The target is a PLD phosphodiesterase domain-containing protein from an Omnitrophica bacterium.

Target sequence: MALTKNRLPVGDWLTGAIKPNQVNVGTTPTPLPTTALNHRRSIIVYNNGSNTVYLGDANVTVGNGLPMPPGGSYSFKLDVGVVLYGVVASGTEDVRILEGS

Starting minibinder sequence: SERQLRELIRIMVQHLVKRLEKGKFTKEMVIEIIRQKVKHLSEFTGLSPEEILNIFLEEAKDNPTVLNAAKEVLKEQ

Backbone model:
Amino acid sequence: MALTKNRLPVGDWLTGAIKPNQVNVGTTPTPLPTTALNHRRSIIVYNNGSNTVYLGDANVTVGNGLPMPPGGSYSFKLDVGVVLYGVVASGTEDVRILEGS
Amino acid sequence: SERQLRELIRIMVQHLVKRLEKGKFTKEMVIEIIRQKVKHLSEFTGLSPEEILNIFLEEAKDNPTVLNAAKEVLKEQ
């Protein structure tokens, strides 16, 4: 069965509503994703890069963040009002995101 | 959408292949990554682990090490 639901009304609240995204996470706390899915209840993040990404809030540092090494992922139950951030020690890293509502 | 999920899995498979080719990942690491990702995607989408793994098998068909890793995870289901 396809994951796509034919969603006609505004407010895409159907089981299996999914929005993918990509963010280049830099050396300052970077929101994941830049613009959150309306009514989001869950998020998956995946490190598609070559170096560790550290997860946390707007004040995350490489010293205090939750490490997500290359190939690592986390699944969180986070409502839209809670913004997840990532940060890296240097350069940028490719982080892939799925949000669900 | 199923297309968007399939695209994400394709991107993950390509990343795993690249890390294996560079000697950064072992097959055992790839198995664990797929196992964890199948769990996360199954919980997220409501699809069974087997349905998620079938997508991995399709996207990894040309990449024997990743394909075999996905098959190992499928045997655990």
């Amino acid at each position: 069965m396809a994951l796509t639901k034919n969603r006609l009304p505004v407010g895409d609240w159907l089981t299996g509503a999914i929005k993918p995204n990509q963010v280049n996470v830099g050396t300052t706390p970077t929101p994941l994703p830049t613009t959150a899915l309306n009514h989001r209840r869950s998020i998956i993040v995946y490190n598609n890069g070559s170096n560790t990404v550290y997860l946390g809030d707007a004040n995350v540092t490489v010293g205090n963040g939750l490490p997500m090494p290359p190939g690592g992922s986390y699944s969180f139950k986070l409502d839209v009002g809670v913004v997840l951030y990532g940060v890296v020690a240097s350069g940028t890293e490719d982080v892939r995101i799925l949000e669900g509502s | 959408s199923e297309r968007q999920l399939r695209e994400l899995i394709r991107i993950m498979v390509q990343h795993l292949v690249k890390r294996l080719e560079k000697g950064k990942f072992t097959k055992e690491m790839v198995i664990e990554i797929i196992r964890q990702k199948v769990k996360h995607l199954s919980e997220f989408t409501g699809l069974s682990p087997e349905e998620i793994l079938n997508i991995f098998l399709e996207e990894a068909k040309d990449n024997p090490t990743v394909l075999n890793a996905a098959k190992e995870v499928l045997k655990e289901q």

All structures and binding changes described here are computed predictions, not measurements.

The first mutant changes the binder's serine 1 to histidine, methionine 12 to tyrosine and leucine 41 to tryptophan. Met12 rests against target Tyr46, while Ser1 grazes target Ile18 and Leu41 grazes target Ile44 and Leu98. The predicted outcome is a steep decline in binding, with no reliable placement of the binder. The larger rings may crowd the interface, but no single swap can be blamed. The starting design remains the template, the best design so far.

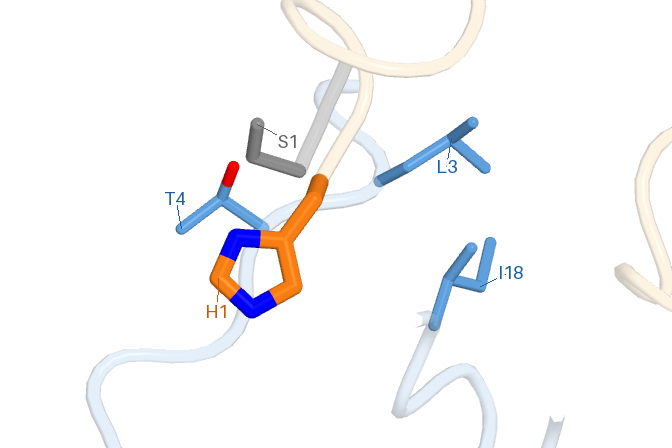
Serine 1 to histidine, overlaid on the template's pose near target Ile18, with the old side chain gray, the new one orange and target residues blue. Dashes in these pictures mark polar contacts in a single prediction; only those that persist from model to model count as bonds in the text.

Next come isoleucine 11 to glutamate, histidine 15 to glutamate and phenylalanine 44 to methionine. Ile11 leans on target Arg96, His15 hydrogen bonds to target Tyr46 and the backbone of Asn48 and Gly49, and Phe44 covers a patch around target Ile44 and Leu98. Together, the swaps yield a much looser predicted binder with no dependable pose. Introducing negative charges at packed positions may be costly, though the effects cannot be separated.

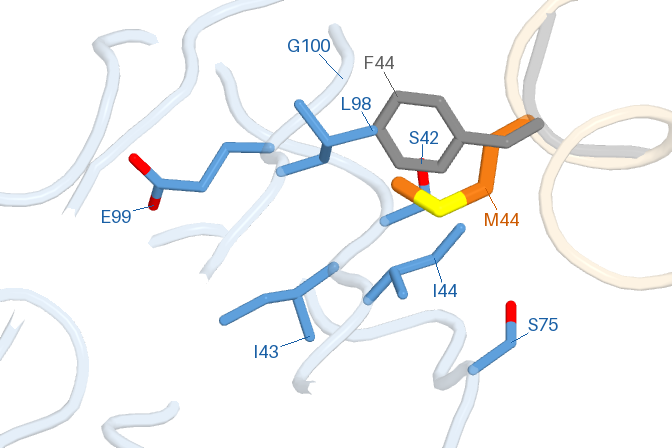
Phenylalanine 44 to methionine, overlaid on the template's pose beside target Ser42, Ile44 and Leu98.

In the binder's first helix, the swap leucine 8 to methionine replaces a side chain that touches target Leu98. This mutant's predicted engagement with the target intensifies. Met8 keeps Leu98 and also reaches target Pro20 and Arg96, so a longer, flexible hydrophobic chain appears to fill this site better. The mutant becomes the template.

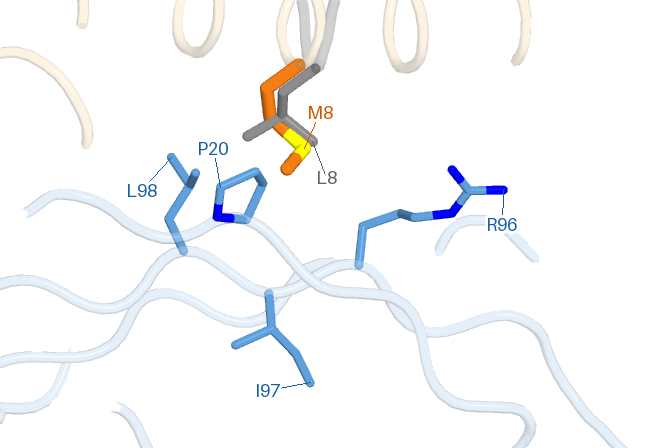
Leucine 8 to methionine, with target Pro20, Arg96 and Leu98.

One turn along, methionine 12 to histidine alters the binder's contact with target Tyr46. As a result, predicted affinity decreases sharply, and the binder cannot be placed with confidence. A rigid, polar ring is probably a poor substitute for a pliable sulfur-containing chain against the tyrosine.

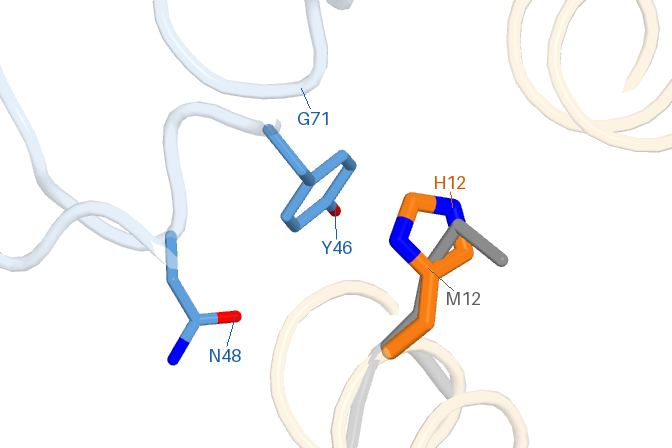
Methionine 12 to histidine, overlaid on the template's pose near target Tyr46.

The binder's Ile11 lies against target Arg96. With isoleucine 11 to serine, the mutant likely ranks far below the template as a binder. Ser11 makes a hydrogen bond to Arg96 but gives up the packing. Arginine has a long hydrocarbon stem, and covering it seems to be worth more than this polar contact.

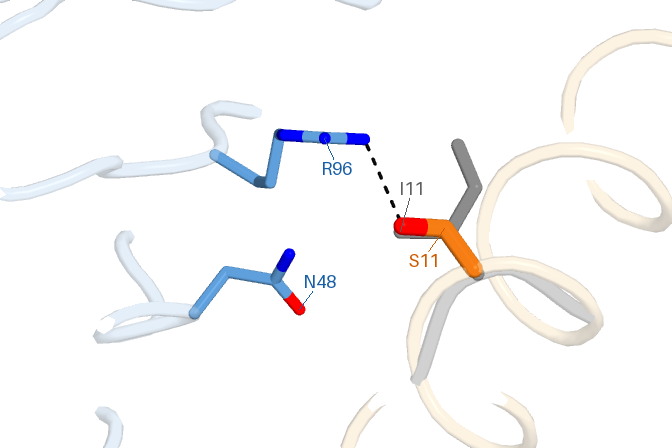
Isoleucine 11 to serine, with target Asn48 and Arg96.

In the second helix, lysine 37 to glutamine changes a residue that touches target Tyr46 and Ser73 and hydrogen bonds to the serine. The predicted outcome is a large improvement in binding. Gln37 keeps only the Tyr46 contact in this model, so the contacts do not explain the gain. One possibility is that a neutral amide is easier to bury here than a charged amine. This mutant is the new template.

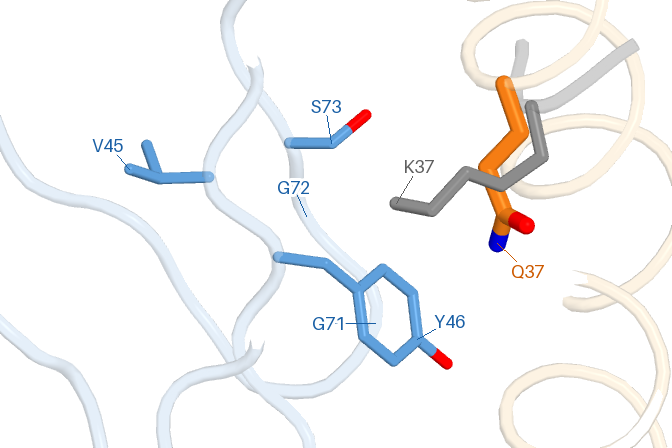
Lysine 37 to glutamine, with target Tyr46 and Ser73.

The next mutant combines glutamate 7 to aspartate, phenylalanine 44 to methionine and phenylalanine 56 to tyrosine. Only Phe44 has steady target contacts, including Ile18, Ile44 and Leu98. The combination yields a tighter predicted binder. Met44 covers much the same patch, losing target Ile18 and gaining Ile43. The binder's Gln37 now touches target Ser73 and its His40 touches target Ile44, while Asp7 and Tyr56 make no lasting contact. Methionine's flexibility may help the helix settle, but no swap is isolated, and all three pass into the template.

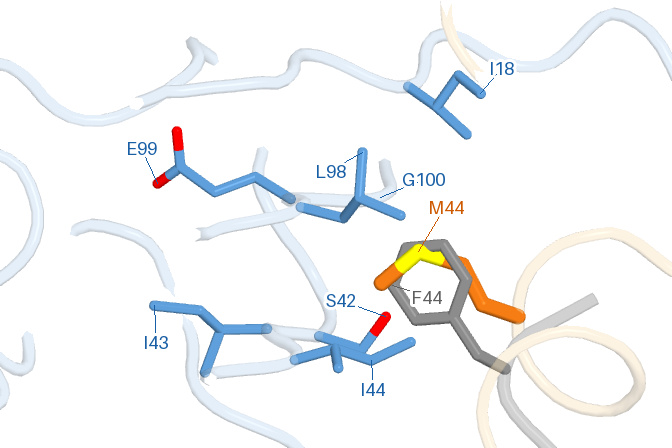
Phenylalanine 44 to methionine, with target Ile18, Ile43, Ile44 and Leu98.

Isoleucine 11 to aspartate revisits the binder position that leans on target Arg96. The mutant's engagement with the target likely fades. Asp11 stays against Arg96 and forms a salt bridge with it, but the binder's Met8 loses target Pro20. As with serine, a polar partner for the arginine seems not to repay the loss of a hydrophobic side chain.

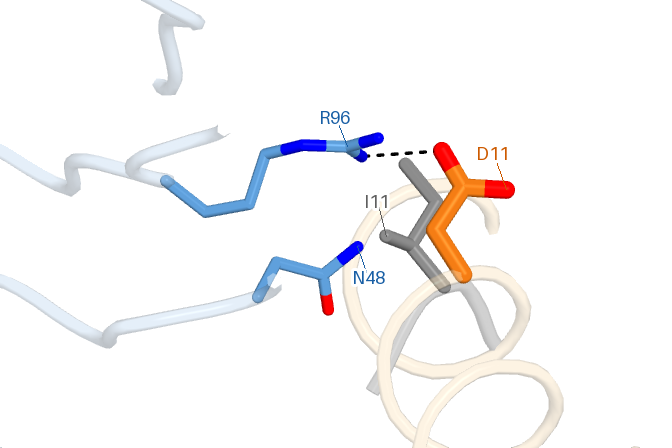
Isoleucine 11 to aspartate, with target Asn48 and Arg96.

The binder's Leu5 only brushes target Leu98. As a result of leucine 5 to lysine, predicted affinity falls steeply, and no trustworthy pose emerges. So light a contact hardly explains the drop. The charge may be unwelcome beside a hydrophobic patch, or the leucine may support the binder's own fold.

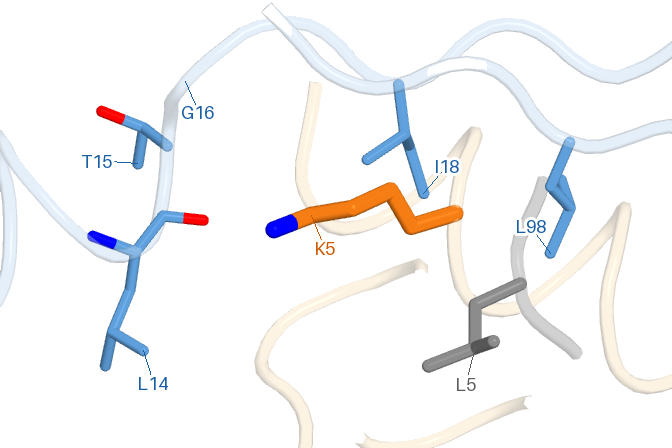
Leucine 5 to lysine, overlaid on the template's pose near target Ile18 and Leu98.

Histidine 15 to phenylalanine replaces a binder ring that sits against target Tyr46 and Asn48 and hydrogen bonds to Tyr46 and the backbone of Asn48 and Gly49. With this swap, the binder likely ranks far below the template, and its position becomes uncertain. Phenylalanine is aromatic but lacks the ring nitrogens that make those bonds, which suggests that a flat ring alone is not enough.

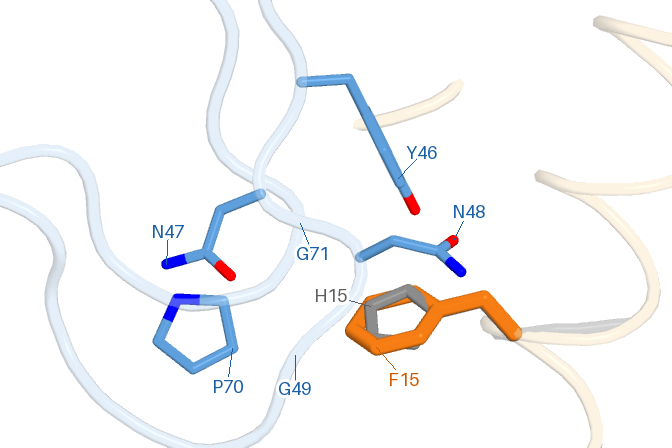
Histidine 15 to phenylalanine, overlaid on the template's pose near target Tyr46, Asn48 and Gly49.

Another swap, leucine 41 to threonine, changes a second-helix residue in light contact with target Ile44 and Leu98. The predicted outcome is a large decline in binding. Thr41 grazes only Ile44, and the binder's Gln37 loses target Ser73. Leucine may help seat this helix, a job for which threonine is shorter, more polar and less inclined to be helical.

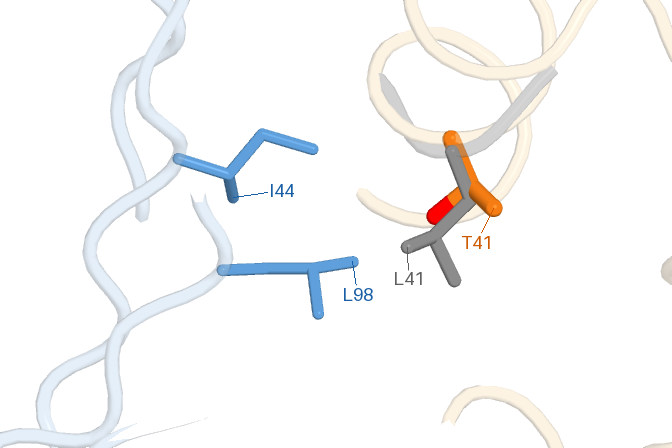
Leucine 41 to threonine, with target Ile44 and Leu98.

Methionine 8 to leucine, arginine 19 to lysine and glutamine 37 to histidine come together. Met8 touches target Pro20, Arg96 and Leu98, Arg19 hydrogen bonds to target Ser50, and Gln37 meets target Tyr46 and Ser73. The set yields a looser predicted binder. Lys19 preserves the Ser50 bond, but Leu8 retains only Leu98, and His37 merely skims target Ile44 and Ser73. Undoing the earlier gain at position 8 probably contributes, and the lost packing at 37 may too.

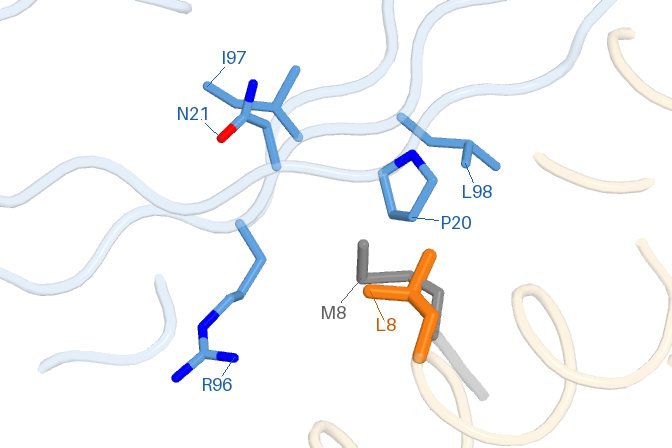
Methionine 8 to leucine, with target Pro20, Arg96 and Leu98.

Near the start of the binder, glutamine 4 to methionine alters a residue resting on target Pro20. The mutant's engagement with the target likely remains steady. Met4 makes the same contact, and the binder's His40 gains a hydrogen bond to the backbone of target Ser73. Either long side chain seems adequate against the proline, and the template keeps Gln4.

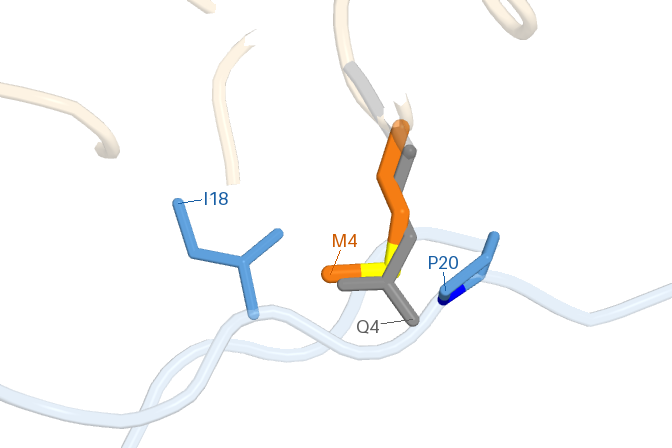
Glutamine 4 to methionine, with target Ile18 and Pro20.

The binder's Leu16 lies just within reach of target Tyr46. After leucine 16 to tyrosine, predicted affinity holds about level. Tyr16 makes fuller contact with Tyr46, but that residue already has several binder partners and more coverage may add little. The swap is not kept.

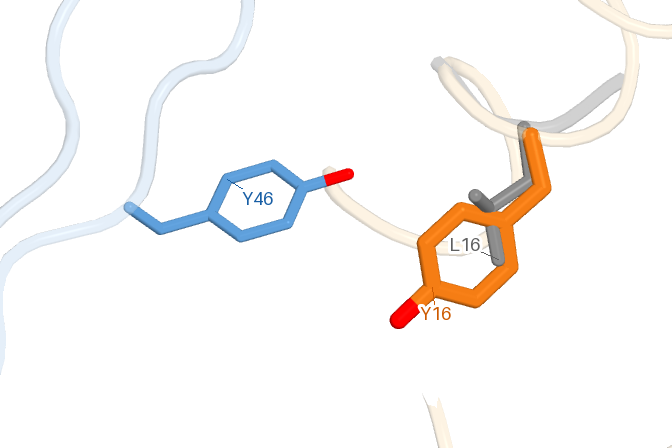
Leucine 16 to tyrosine, with target Tyr46.

The following mutant carries methionine 12 to phenylalanine, arginine 19 to tyrosine and phenylalanine 25 to leucine. The old residues contact target Tyr46, Ser50 and Pro70, respectively. With these swaps, the binder likely ranks far below the template and finds no convincing pose. The cause is not isolated, although every ring tried at position 12 has accompanied a steep predicted loss, hinting that the space suits a slender chain.

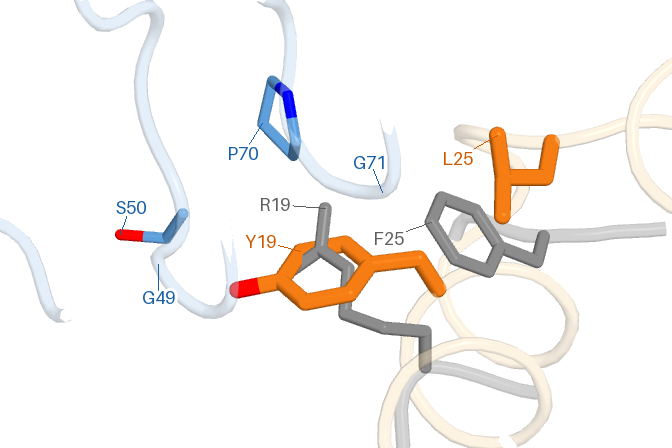
Arginine 19 to tyrosine and phenylalanine 25 to leucine, with target Ser50 and Pro70.

In a binder loop, glycine 46 to histidine adds a side chain where the template only grazes target Leu14. The predicted outcome is essentially no change in binding. His46 touches and hydrogen bonds to target Asp12, but a bond at the edge of the interface probably gains little over bonding with water. Gly46 stays in the template.

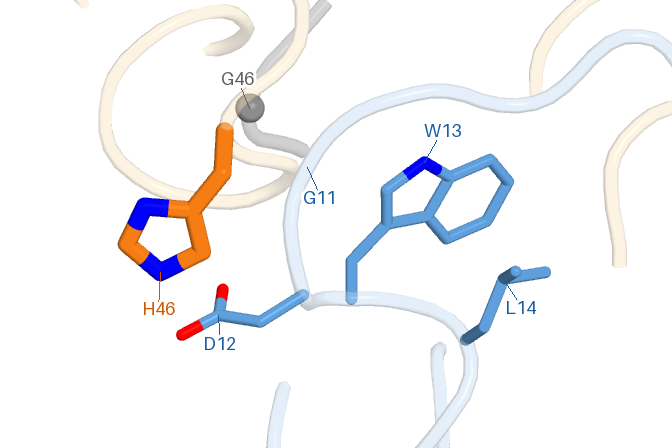
Glycine 46 to histidine, with target Asp12 and Leu14.

Next are phenylalanine 25 to leucine, methionine 44 to phenylalanine and leucine 47 to glutamate. Phe25 rests on target Pro70, Met44 covers the patch around target Ile44 and Leu98, and Leu47 has no steady target contact. These swaps yield a much looser predicted binder in a shifted pose. Leu25 leaves Pro70, Phe44 regains target Ile18, and Glu47 makes no lasting contact. The binder's His15 and Arg19 pick up Pro70 and its Gln37 bonds to the backbone of target Gly71, but Met8 loses target Pro20 and Arg19 loses target Ser50. Since earlier templates accommodated Phe44, the other swaps are plausible, though unproven, causes.

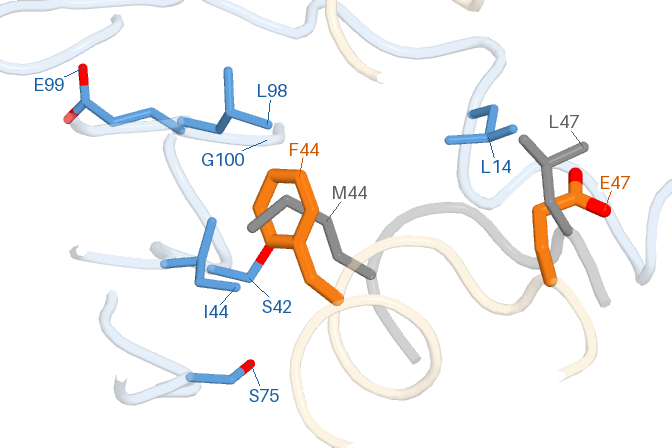
Methionine 44 to phenylalanine and leucine 47 to glutamate, with target Leu14, Ile44 and Leu98.

Along the second helix, a mutant combines isoleucine 33 to glutamate, glutamine 36 to histidine and methionine 44 to tryptophan. Ile33 lies against target Gly71, Gln36 hydrogen bonds to the side chain and backbone of target Ser73, and Met44 sits on target Ile44 and its neighbors. Engagement with the target likely fades sharply, and the binder has no reliable placement. A buried charge, lost hydrogen bonds or an oversized ring could each be responsible.

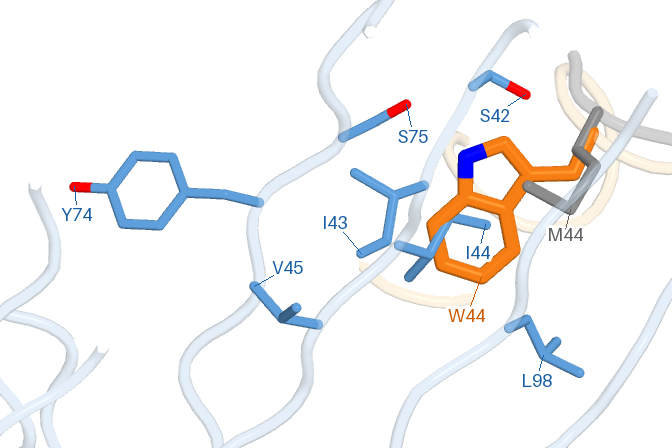
Methionine 44 to tryptophan, overlaid on the template's pose near target Ser42, Ile44 and Leu98.

Histidine 15 to lysine returns to the binder residue that bonds to target Tyr46 and the backbone of Asn48 and Gly49. As a result, predicted affinity decreases greatly, and the pose is uncertain. Lysine can donate hydrogen bonds, but its charged, flexible chain probably cannot reproduce the ring's geometry. Taken with phenylalanine, this suggests that the site needs histidine's shape and polarity together.

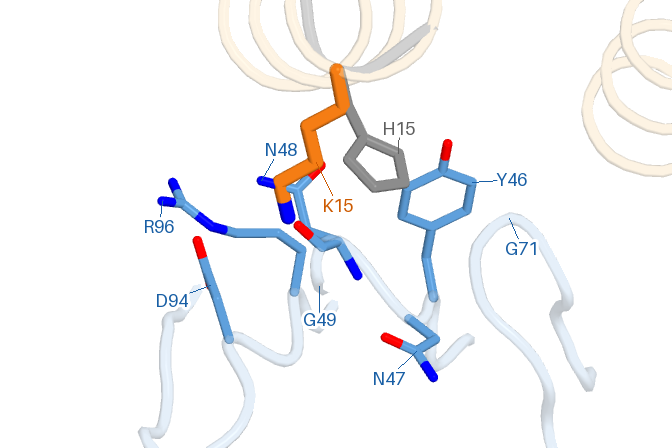
Histidine 15 to lysine, overlaid on the template's pose near target Tyr46, Asn48 and Gly49.

The best design overall is the standing template, which carries glutamate 7 to aspartate, leucine 8 to methionine, lysine 37 to glutamine, phenylalanine 44 to methionine and phenylalanine 56 to tyrosine. It is predicted to bind far better than the starting design, with a confidently modelled interface.

Final sequence: SERQLRDMIRIMVQHLVKRLEKGKFTKEMVIEIIRQQVKHLSEMTGLSPEEILNIYLEEAKDNPTVLNAAKEVLKEQ

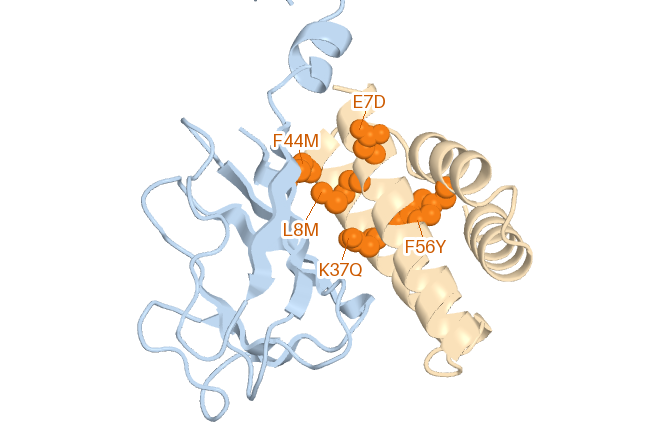
The whole final complex, with the target pale blue, the binder pale orange and the side chains that differ from the start as orange spheres.

Against this target, the predictions favor two helices that combine hydrophobic packing with well-placed hydrogen bonds. On the first, they favor methionine at 8 to span target Pro20, Arg96 and Leu98, isoleucine at 11 against Arg96, methionine at 12 against Tyr46, and histidine at 15 to bond with Tyr46 and the backbone of Asn48 and Gly49. On the second, they favor neutral glutamine at 37 beside target Tyr46 and Ser73, and a hydrophobic side chain at 44 over target Ile44 and Leu98, with methionine in the best design. The binder's Gln36 and His40 bond to target Ser73, while its Arg19, Phe25 and Ile33 meet target Ser50, Pro70 and Gly71, though none of these is tested alone.

The predictions argue against polar or charged residues at binder position 11, rings at 12, replacing His15, and trading the lightly contacting leucines at 5 and 41 for polar side chains. The swaps tried at 4, 16 and 46 bring no predicted benefit, and a new hydrogen bond or salt bridge is not, by itself, a sign of a better design.